Tuning an antibody against a Bacillus RNase A-like domain

The target is an RNase A-like domain-containing protein from Bacillus, possibly just one domain of it.

Target sequence: MDRHIGKTNEELLQRLQKNKKIRASSSFTDRPTAEKVANETLTKYKKEIEEWLNSDIDDTLPLPYRGTEVIGRGVRRGSNEVKDMTNARIVLRKNEDGSFILTGYPTR

The binder is an antibody Fv, which starts as: VH: QVQLKESGPGLVAPSQSLSITCTVSGFSLKKYTINWVRQPPEKGLEWLGMIWYDGSTEYNSALKSRLSITKDNSKSQVFLKMNSLQTDDTARYYCAMEIYPRGIKYWGQGTLVTVSA VL: NIMMTQSPSSLAVSAGEKVTMSCKSSQSLLRDGRGYDLLAWYQQKPGQSPKLLIYWGFLQQSGVPDRFTGSGSGTDFTLTINSVQTEDLAVYYCHQSLPGSTFGGGTKLEIK

Here is the predicted structure of the unmutated complex.
Amino acid sequence: MDRHIGKTNEELLQRLQKNKKIRASSSFTDRPTAEKVANETLTKYKKEIEEWLNSDIDDTLPLPYRGTEVIGRGVRRGSNEVKDMTNARIVLRKNEDGSFILTGYPTR
Amino acid sequence: QVQLKESGPGLVAPSQSLSITCTVSGFSLKKYTINWVRQPPEKGLEWLGMIWYDGSTEYNSALKSRLSITKDNSKSQVFLKMNSLQTDDTARYYCAMEIYPRGIKYWGQGTLVTVSA
Amino acid sequence: NIMMTQSPSSLAVSAGEKVTMSCKSSQSLLRDGRGYDLLAWYQQKPGQSPKLLIYWGFLQQSGVPDRFTGSGSGTDFTLTINSVQTEDLAVYYCHQSLPGSTFGGGTKLEIK
């Protein structure tokens, strides 16, 4: 999560340069915004999370957040233009006690 | 490691019955839904039916009168039976595991069934 | 049964081009109040079993290249391949799982 919170344009571009495996670099505006997005996403998809927790197969669950307000910024590989973003992805992972947020980041 | 493997008769005469066994490993049939899908040579995918984790079944309405899907959770096996075969039932028959509601992720290799006199 | 109609039935493009293909259902696939559709896209390469690409109408399955994107909602869905690769030669099927299950007739993609 830290690499996805409060990053400058230069930091977002630098992350693409240093990590050739990723196709995009993005961050939430700040930690309160990231936490709000995560909480709303987990609340909305409580049923899907329960279905997933009862499964034996997938260790991770990606969940979409679709919003109307800017919640962060990002840039894709092949572009120099950092853009405002309203959508996000929250990824859960199973553990012994249930699940936890593995990562979260703004998306297109 | 999730695996599904279909085992069927290969060749079946018209008007006879088809029985195919799907043997699974790497997951529990008590928790996942199994779909049966067939594909005639050079044609598209046709859904036949499914058996839910709780044992309830659903069938393609056009084929329902000829189909029966059952399972044995303890043996990790799912069974497809299809009656009154005709030559246009010639197809590759797949069993596949669905992670509802996220789609059919794991497919067997399929078994070819030819209906010929 | 929900009918699934795919178009075009086939197309041929050059590597690097953008491809779109359509899937239409006879009734809405939106899962009651959940904000996603019970619509998936599958790729079947010659001689292979189908492979899940997209579920919920737009979410990429793990390991699927970013060039594959799903869009649409309700009854009208699109699979887009941005900058087609030669290994994308396949038949593409849409699939609904709202009641029972139905595959579309497929769209065959060839690379010139």
């Amino acid at each position: 999560m830290d690499r996805h919170i409060g990053k400058t344009n230069e930091e977002l571009l630098q992350r693409l340069q240093k990590n050739k495996k990723i196709r995009a670099s993005s961050s939430f505006t700040d930690r309160p915004t990231a936490e709000k997005v995560a909480n709303e996403t987990l609340t909305k998809y409580k049923k899907e999370i329960e279905e997933w927790l009862n499964s034996d197969i997938d260790d991770t669950l990606p969940l979409p957040y679709r919003g109307t307000e800017v919640i962060g910024r990002g840039v894709r590989r092949g572009s120099n233009e950092v853009k405002d973003m309203t959508n996000a992805r929250i990824v859960l992972r199973k553990n012994e006690d249930g699940s936890f947020i593995l990562t979260g980041y703004p998306t297109r | 490691q999730v695996q599904l493997k279909e085992s069927g008769p290969g060749l079946v005469a018209p008007s006879q019955s088809l029985s195919i066994t799907c043997t699974v490993s790497g997951f529990s049939l008590k928790k996942y839904t199994i779909n049966w899908v067939r594909q005639p040579p050079e044609k598209g995918l046709e859904w036949l039916g499914m058996i839910w984790y709780d044992g309830s079944t659903e069938y393609n309405s056009a084929l329902k009168s000829r189909l029966s899907i059952t399972k044995d959770n303890s043996k990790s096996q799912v069974f497809l039976k299809m009656n009154s075969l005709q030559t246009d039932d010639t197809a590759r028959y797949y069993c596949a595991m669905e992670i509802y509601p996220r789609g059919i992720k794991y497919w067997g290799q399929g078994t070819l069934v030819t209906v010929s006199a | 049964n929900i009918m699934m109609t795919q178009s075009p039935s086939s197309l041929a493009v050059s590597a690097g081009e953008k491809v779109t293909m359509s899937c239409k259902s006879s009734q809405s696939l939106l899962r009651d109040g959940r904000g996603y559709d019970l619509l998936a896209w599958y790729q079947q390469k010659p001689g292979q079993s189908p492979k899940l690409l997209i579920y919920w109408g737009f979410l990429q399955q793990s390991g699927v290249p970013d060039r594959f994107t799903g869009s649409g909602s309700g009854t009208d869905f699109t699979l887009t391949i941005n900058s087609v690769q030669t290994e994308d030669l396949a038949v593409y099927y849409c699939h609904q799982s709202l009641p029972g299950s139905t595959f579309g007739g497929g769209t065959k993609l060839e690379i010139k």

The target site spans a charged helix from Lys44 to Asn54, an acidic loop around the hydrophobic Ile57, and strands carrying Pro62, Pro64, Arg66 and Arg89. All structures and binding changes here are computed, not measured in the lab.

Binder residues are marked heavy or light; the rest belong to the target. Numbering is sequential along each chain rather than by an antibody scheme. Each candidate is built on, and compared with, the best design so far, called the template.

Problem: Would heavy Y32F, heavy K105R and light R31W make the binder better?

Solution: Probably not; it looks worse. Heavy Tyr32 hydrogen-bonds to the Asp56 backbone, heavy Lys105 pairs with Asp58, and light Arg31 pairs with Glu48 and Glu51. The mutations remove a hydroxyl and a positive charge, either of which could matter, but the candidate cannot be placed reliably on the target.

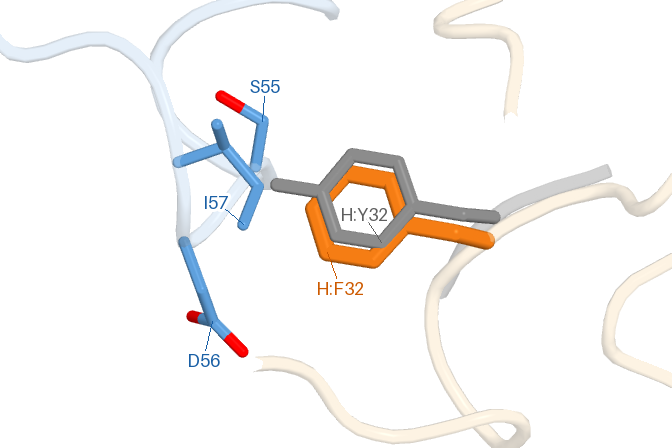
Heavy Y32F laid onto the earlier pose, with the old side chain gray, the new one orange, and target Ser55, Asp56 and Ile57 blue. Only one of the repeated predictions is pictured each time, with dashes for its possible hydrogen bonds; a bond that most other predictions lack is treated as absent in the text.

Problem: Which way does heavy Y32N shift affinity?

Solution: Upward; predicted affinity rises. Asparagine gives up tyrosine's packing against Ser55 and Ile57 and hydrogen-bonds to Asp56. The heavy Ser28 backbone also reaches Asp56, while heavy Tyr106 trades Ile57 packing for a hydrogen bond to Asp58. A small polar residue seems to suit this acidic loop. This becomes the template.

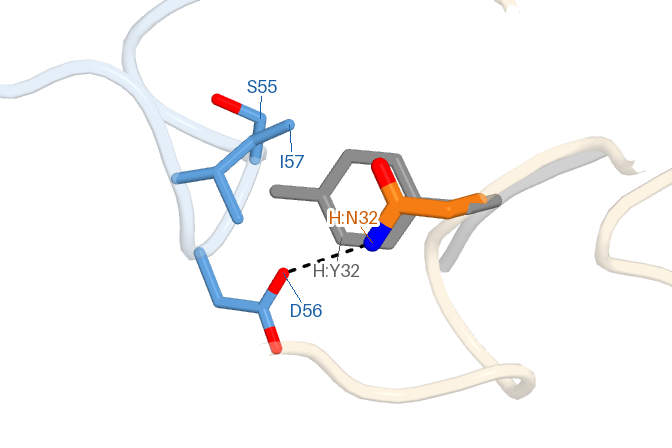
Heavy Y32N beside target Ser55, Asp56 and Ile57.

Problem: Does light R31D help, hurt or make no difference?

Solution: It hurts predicted binding badly. Light Arg31 forms a salt bridge with Glu51, although it lies near the positive Lys47. No dependable pose emerges for aspartate, but the helix's glutamates would plausibly repel it.

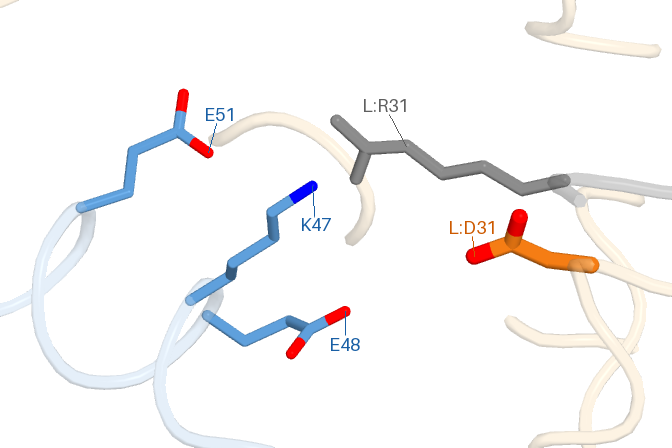
Light R31D near target Lys47, Glu48 and Glu51.

Problem: Would heavy N32I, heavy R102G and light R34Q improve the binder?

Solution: Probably not; it looks far worse. The mutations remove heavy Asn32's hydrogen-bonding group at Asp56, heavy Arg102's charge at Asp58 and light Arg34's charge at Glu48. Any of these losses could contribute, and the new binding geometry is uncertain.

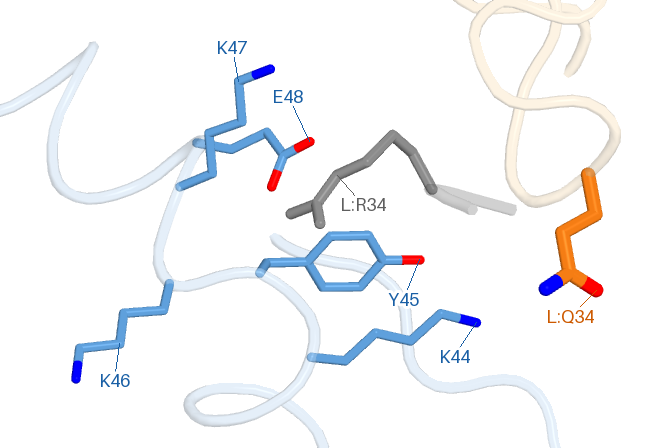
Light R34Q laid onto the earlier pose, beside target Lys44 through Glu48.

Problem: In which direction do light G33D and light F58I move affinity?

Solution: Downward; predicted affinity drops sharply. Light Gly33 has no stable target contact, while light Phe58 rests against Pro64 and Arg66. Aromatic rings pack well on proline, so losing this one is a possible cause, though there is no trustworthy pose to check.

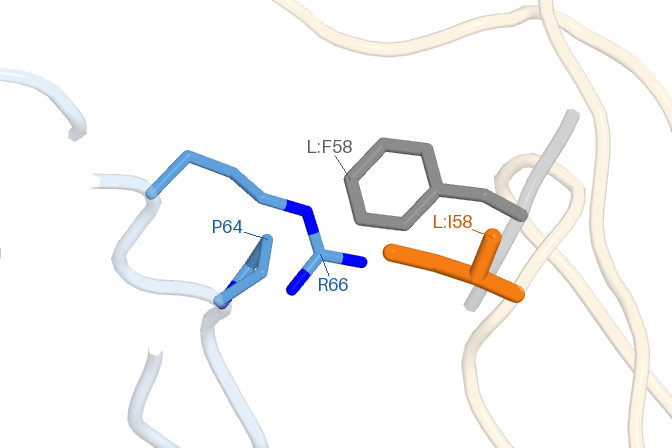
Light F58I beside target Pro64 and Arg66.

Problem: Is light F58I alone helpful, harmful or neutral?

Solution: Very harmful, the prediction says. The complex again has no settled arrangement, so this mutation is enough to damage the current template. Branched isoleucine may fail to reproduce the ring's broad contact with Pro64 and Arg66 in these surroundings.

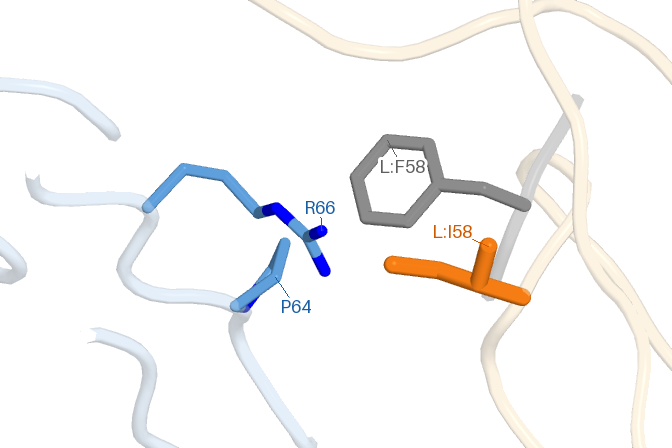
The light F58I mutation with target Pro64 and Arg66.

Problem: Would heavy R102K, light R34S and light F58P make a better binder?

Solution: Probably not; it looks much worse. Lysine keeps the charge that pairs with Asp58, but serine cannot form a salt bridge with Glu48, and proline removes the ring over Pro64 while constraining the backbone. With three mutations and an unreliable pose, the cause stays open.

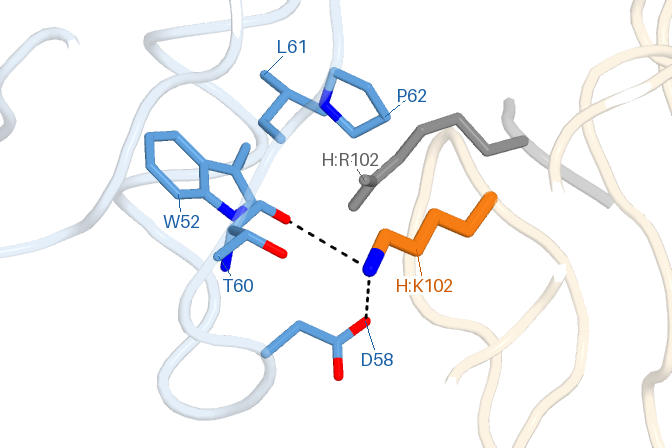
Heavy R102K among target Trp52, Asp58 and Leu61.

Problem: Where does affinity go with heavy I99L and light F58I?

Solution: Downward; a large drop is predicted. In the template, heavy Ile99 leans on Ile57. The candidate finds no convincing placement, just as with light F58I alone, so it says little about leucine except that it offers no rescue.

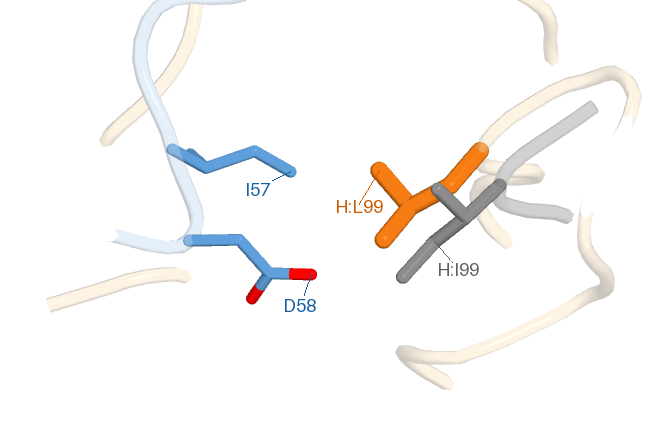
Heavy I99L next to target Ile57 and Asp58.

Problem: Do heavy I99L and light L59A help, hurt or change nothing?

Solution: They hurt predicted binding. Heavy Leu99 still meets Ile57, and light Ala59 still meets Pro64. Heavy Tyr106 even gains packing against Asp58, and light Tyr55 a hydrogen bond to the Pro62 backbone. These contacts do not explain the decline.

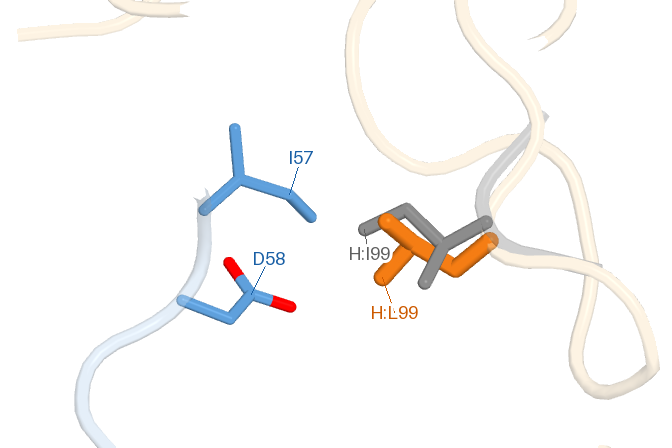
Heavy I99L with target Ile57 and Asp58.

Problem: Would light R31G, G35D and F58Y improve the binder?

Solution: Probably not; it looks worse. Light Asp35 forms a salt bridge with Lys44, which glycine only grazes, and also reaches Tyr45 and Arg66. However, light Gly31 loses the Glu51 bridge, light Tyr58 keeps Arg66 but leaves Pro64, and light Asp66 loses its bridge to Arg76. The losses may outweigh the gains.

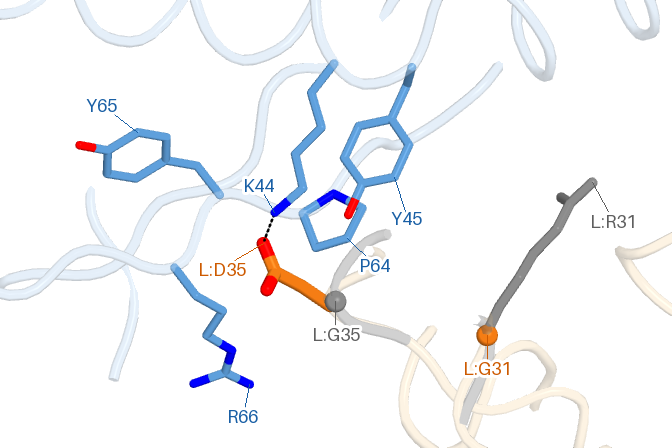
Light G35D and R31G with target Lys44, Tyr45 and Arg66, the old binder laid onto the new pose.

Problem: Which way do light F58I, L59A and P99S shift affinity?

Solution: Upward; affinity is expected to rise. Light Ile58 keeps the packing on Pro64 and Arg66 and adds a hydrogen bond from its backbone to Arg66. Light Ala59 stays on Pro64, and light position 99 has no lasting contact before or after. Nearby, light Tyr55 bonds to the Pro62 backbone, light Trp56 reaches Leu63 and the light Gln60 backbone bonds to Arg89, although light Arg31 loses Glu51.

Shrinking two neighbours together may let this loop settle against the strands, but light P99S could also contribute. All three mutations enter the template.

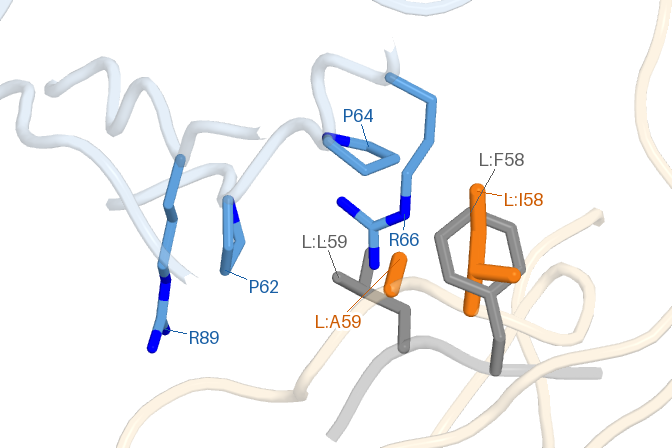
Light F58I and L59A beside target Pro62, Pro64, Arg66 and Arg89.

Problem: Are heavy K30T, heavy I99L and light Q61L helpful, harmful or neutral?

Solution: Helpful, by prediction. The mutated positions behave much as before: heavy Thr30 has no steady partner, heavy Leu99 rests on Ile57, and light Leu61 brushes Pro62 and Arg89. Elsewhere, heavy Arg102 switches from Asp58 to Asp59, heavy Tyr106 returns from Asp58 to Ile57, and heavy Lys105 releases Asp58. This may be a better fit to the loop, though no single mutation can be credited. The template takes all three.

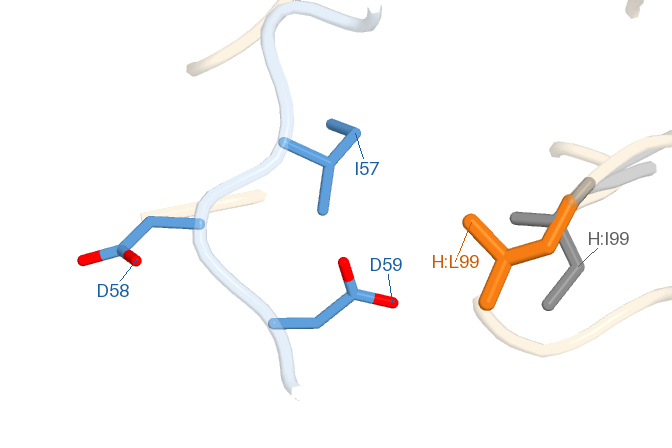
Heavy I99L near target Ile57, Asp58 and Asp59.

Problem: Would light R34G and G35S make the binder better?

Solution: Probably not; it looks far worse. Light Arg34 bonds to the Lys44 backbone, lies against Lys47 and pairs with Glu48. Glycine does none of this, and light Ser35 merely skims Lys44, like the residue it replaces. Losing the arginine's hold on the helix is the likelier cause.

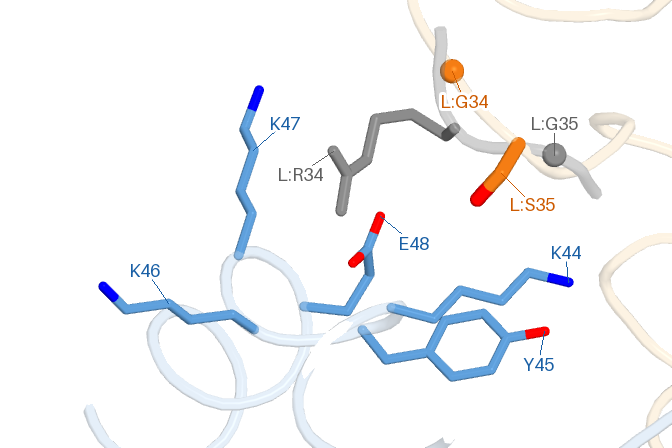
Light R34G and G35S alongside target Lys44 through Glu48.

Problem: In which direction do heavy Y53K and E98M move affinity?

Solution: Upward; computed affinity rises. Neither position touches the target consistently, before or after, so direct contacts do not explain it. Light Arg34 does lose a close like-charge approach to Lys47, and a more positive heavy chain might suit the acidic loop. Both mutations join the template.

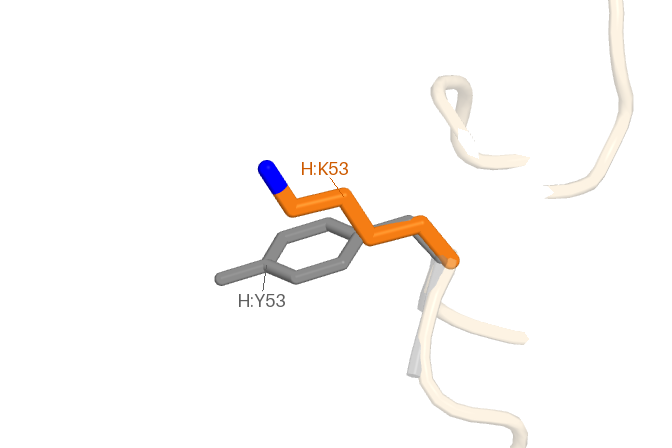
Heavy Y53K, with no target residue close enough to draw.

Problem: Do heavy F27I, light G35D and light Y55W help, hurt or leave things unchanged?

Solution: They hurt, with a large predicted loss. Heavy position 27 moves from Ile57 to Asp56, and heavy Tyr106 also leaves Ile57. Light Trp55 touches Pro62 but lacks tyrosine's hydrogen bond to its backbone. Light Asp35 again pairs with Lys44 and reaches Pro64, while light Ile58 loses that proline. The new salt bridge apparently cannot offset the disruption.

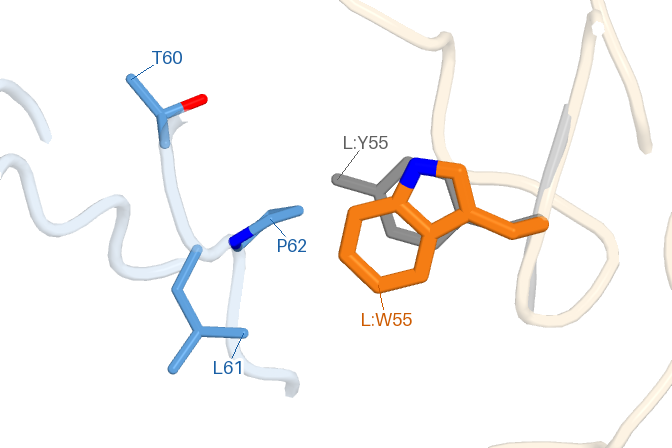
Light Y55W near target Thr60, Leu61 and Pro62, the old binder laid onto the new pose.

Problem: Would heavy L99M, heavy R102V and light R31F give a better binder?

Solution: Probably not; it looks worse. Heavy Met99 meets Asp59 instead of Ile57. Heavy Val102 loses arginine's links to Asp59 and the Thr60 backbone and scarcely reaches Leu61, while light Phe31 gives up a bridge to Glu48. New helix packing by heavy Tyr100 and heavy Pro101 seems insufficient compensation.

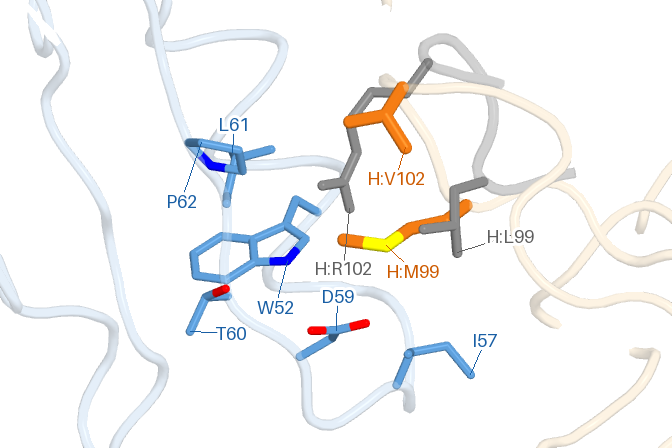
Heavy R102V and L99M among target Ile57, Asp59, Thr60 and Leu61.

Problem: Which way does heavy Y106R shift affinity?

Solution: Downward; predicted affinity drops. Tyrosine lies against Ile57, whereas arginine finds no steady partner despite the acidic loop nearby. Heavy Asn32 picks up contact with Ile57, and light Asn82 loses a hydrogen bond to Arg76. Packing seems more useful here than extra charge.

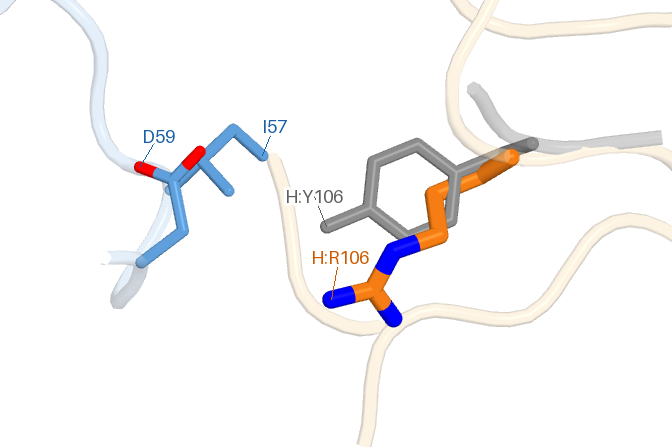
Heavy Y106R beside target Ile57 and Asp59.

The best design is the template that gains heavy Y53K and E98M, and it is predicted to bind far better than the start. It also carries heavy K30T, Y32N and I99L, and light F58I, L59A, Q61L and P99S.

Final sequence: VH: QVQLKESGPGLVAPSQSLSITCTVSGFSLTKNTINWVRQPPEKGLEWLGMIWKDGSTEYNSALKSRLSITKDNSKSQVFLKMNSLQTDDTARYYCAMMLYPRGIKYWGQGTLVTVSA VL: NIMMTQSPSSLAVSAGEKVTMSCKSSQSLLRDGRGYDLLAWYQQKPGQSPKLLIYWGIAQLSGVPDRFTGSGSGTDFTLTINSVQTEDLAVYYCHQSLSGSTFGGGTKLEIK

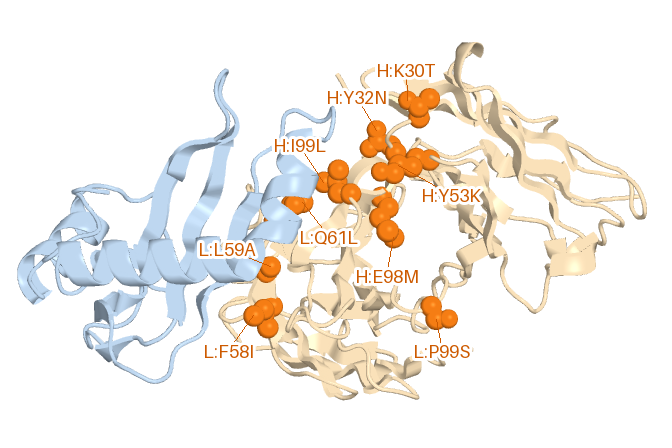
The final complex, with the target pale blue, the binder pale orange and side chains that differ from the start as orange spheres.

At the target's acidic loop, the predictions favor hydrophobic cover for Ile57 from heavy Phe27, Met97, Leu99 and Tyr106. Around it they favor polar partners: a small hydrogen-bonding residue at heavy 32 for Asp56, and arginine at heavy 102 for Asp59 and the Thr60 backbone.

At the helix, they favor arginines at light 31 and 34 facing Glu48, with the rings of light Tyr36 and light Trp56 against Tyr45. Along the strands, they favor isoleucine at light 58 with alanine at light 59 over Pro64, a pairing seen only alongside light P99S. Hydrogen bonds from light Tyr55 to the Pro62 backbone and from light Gln60 to Arg89 complete that patch.

The predictions argue against aspartate at light 31, arginine at heavy 106 and light F58I on its own. Every combination that removes light Arg34 or heavy Arg102, or adds light G35D, also fares worse, so a new salt bridge is best judged by what happens to the contacts around it.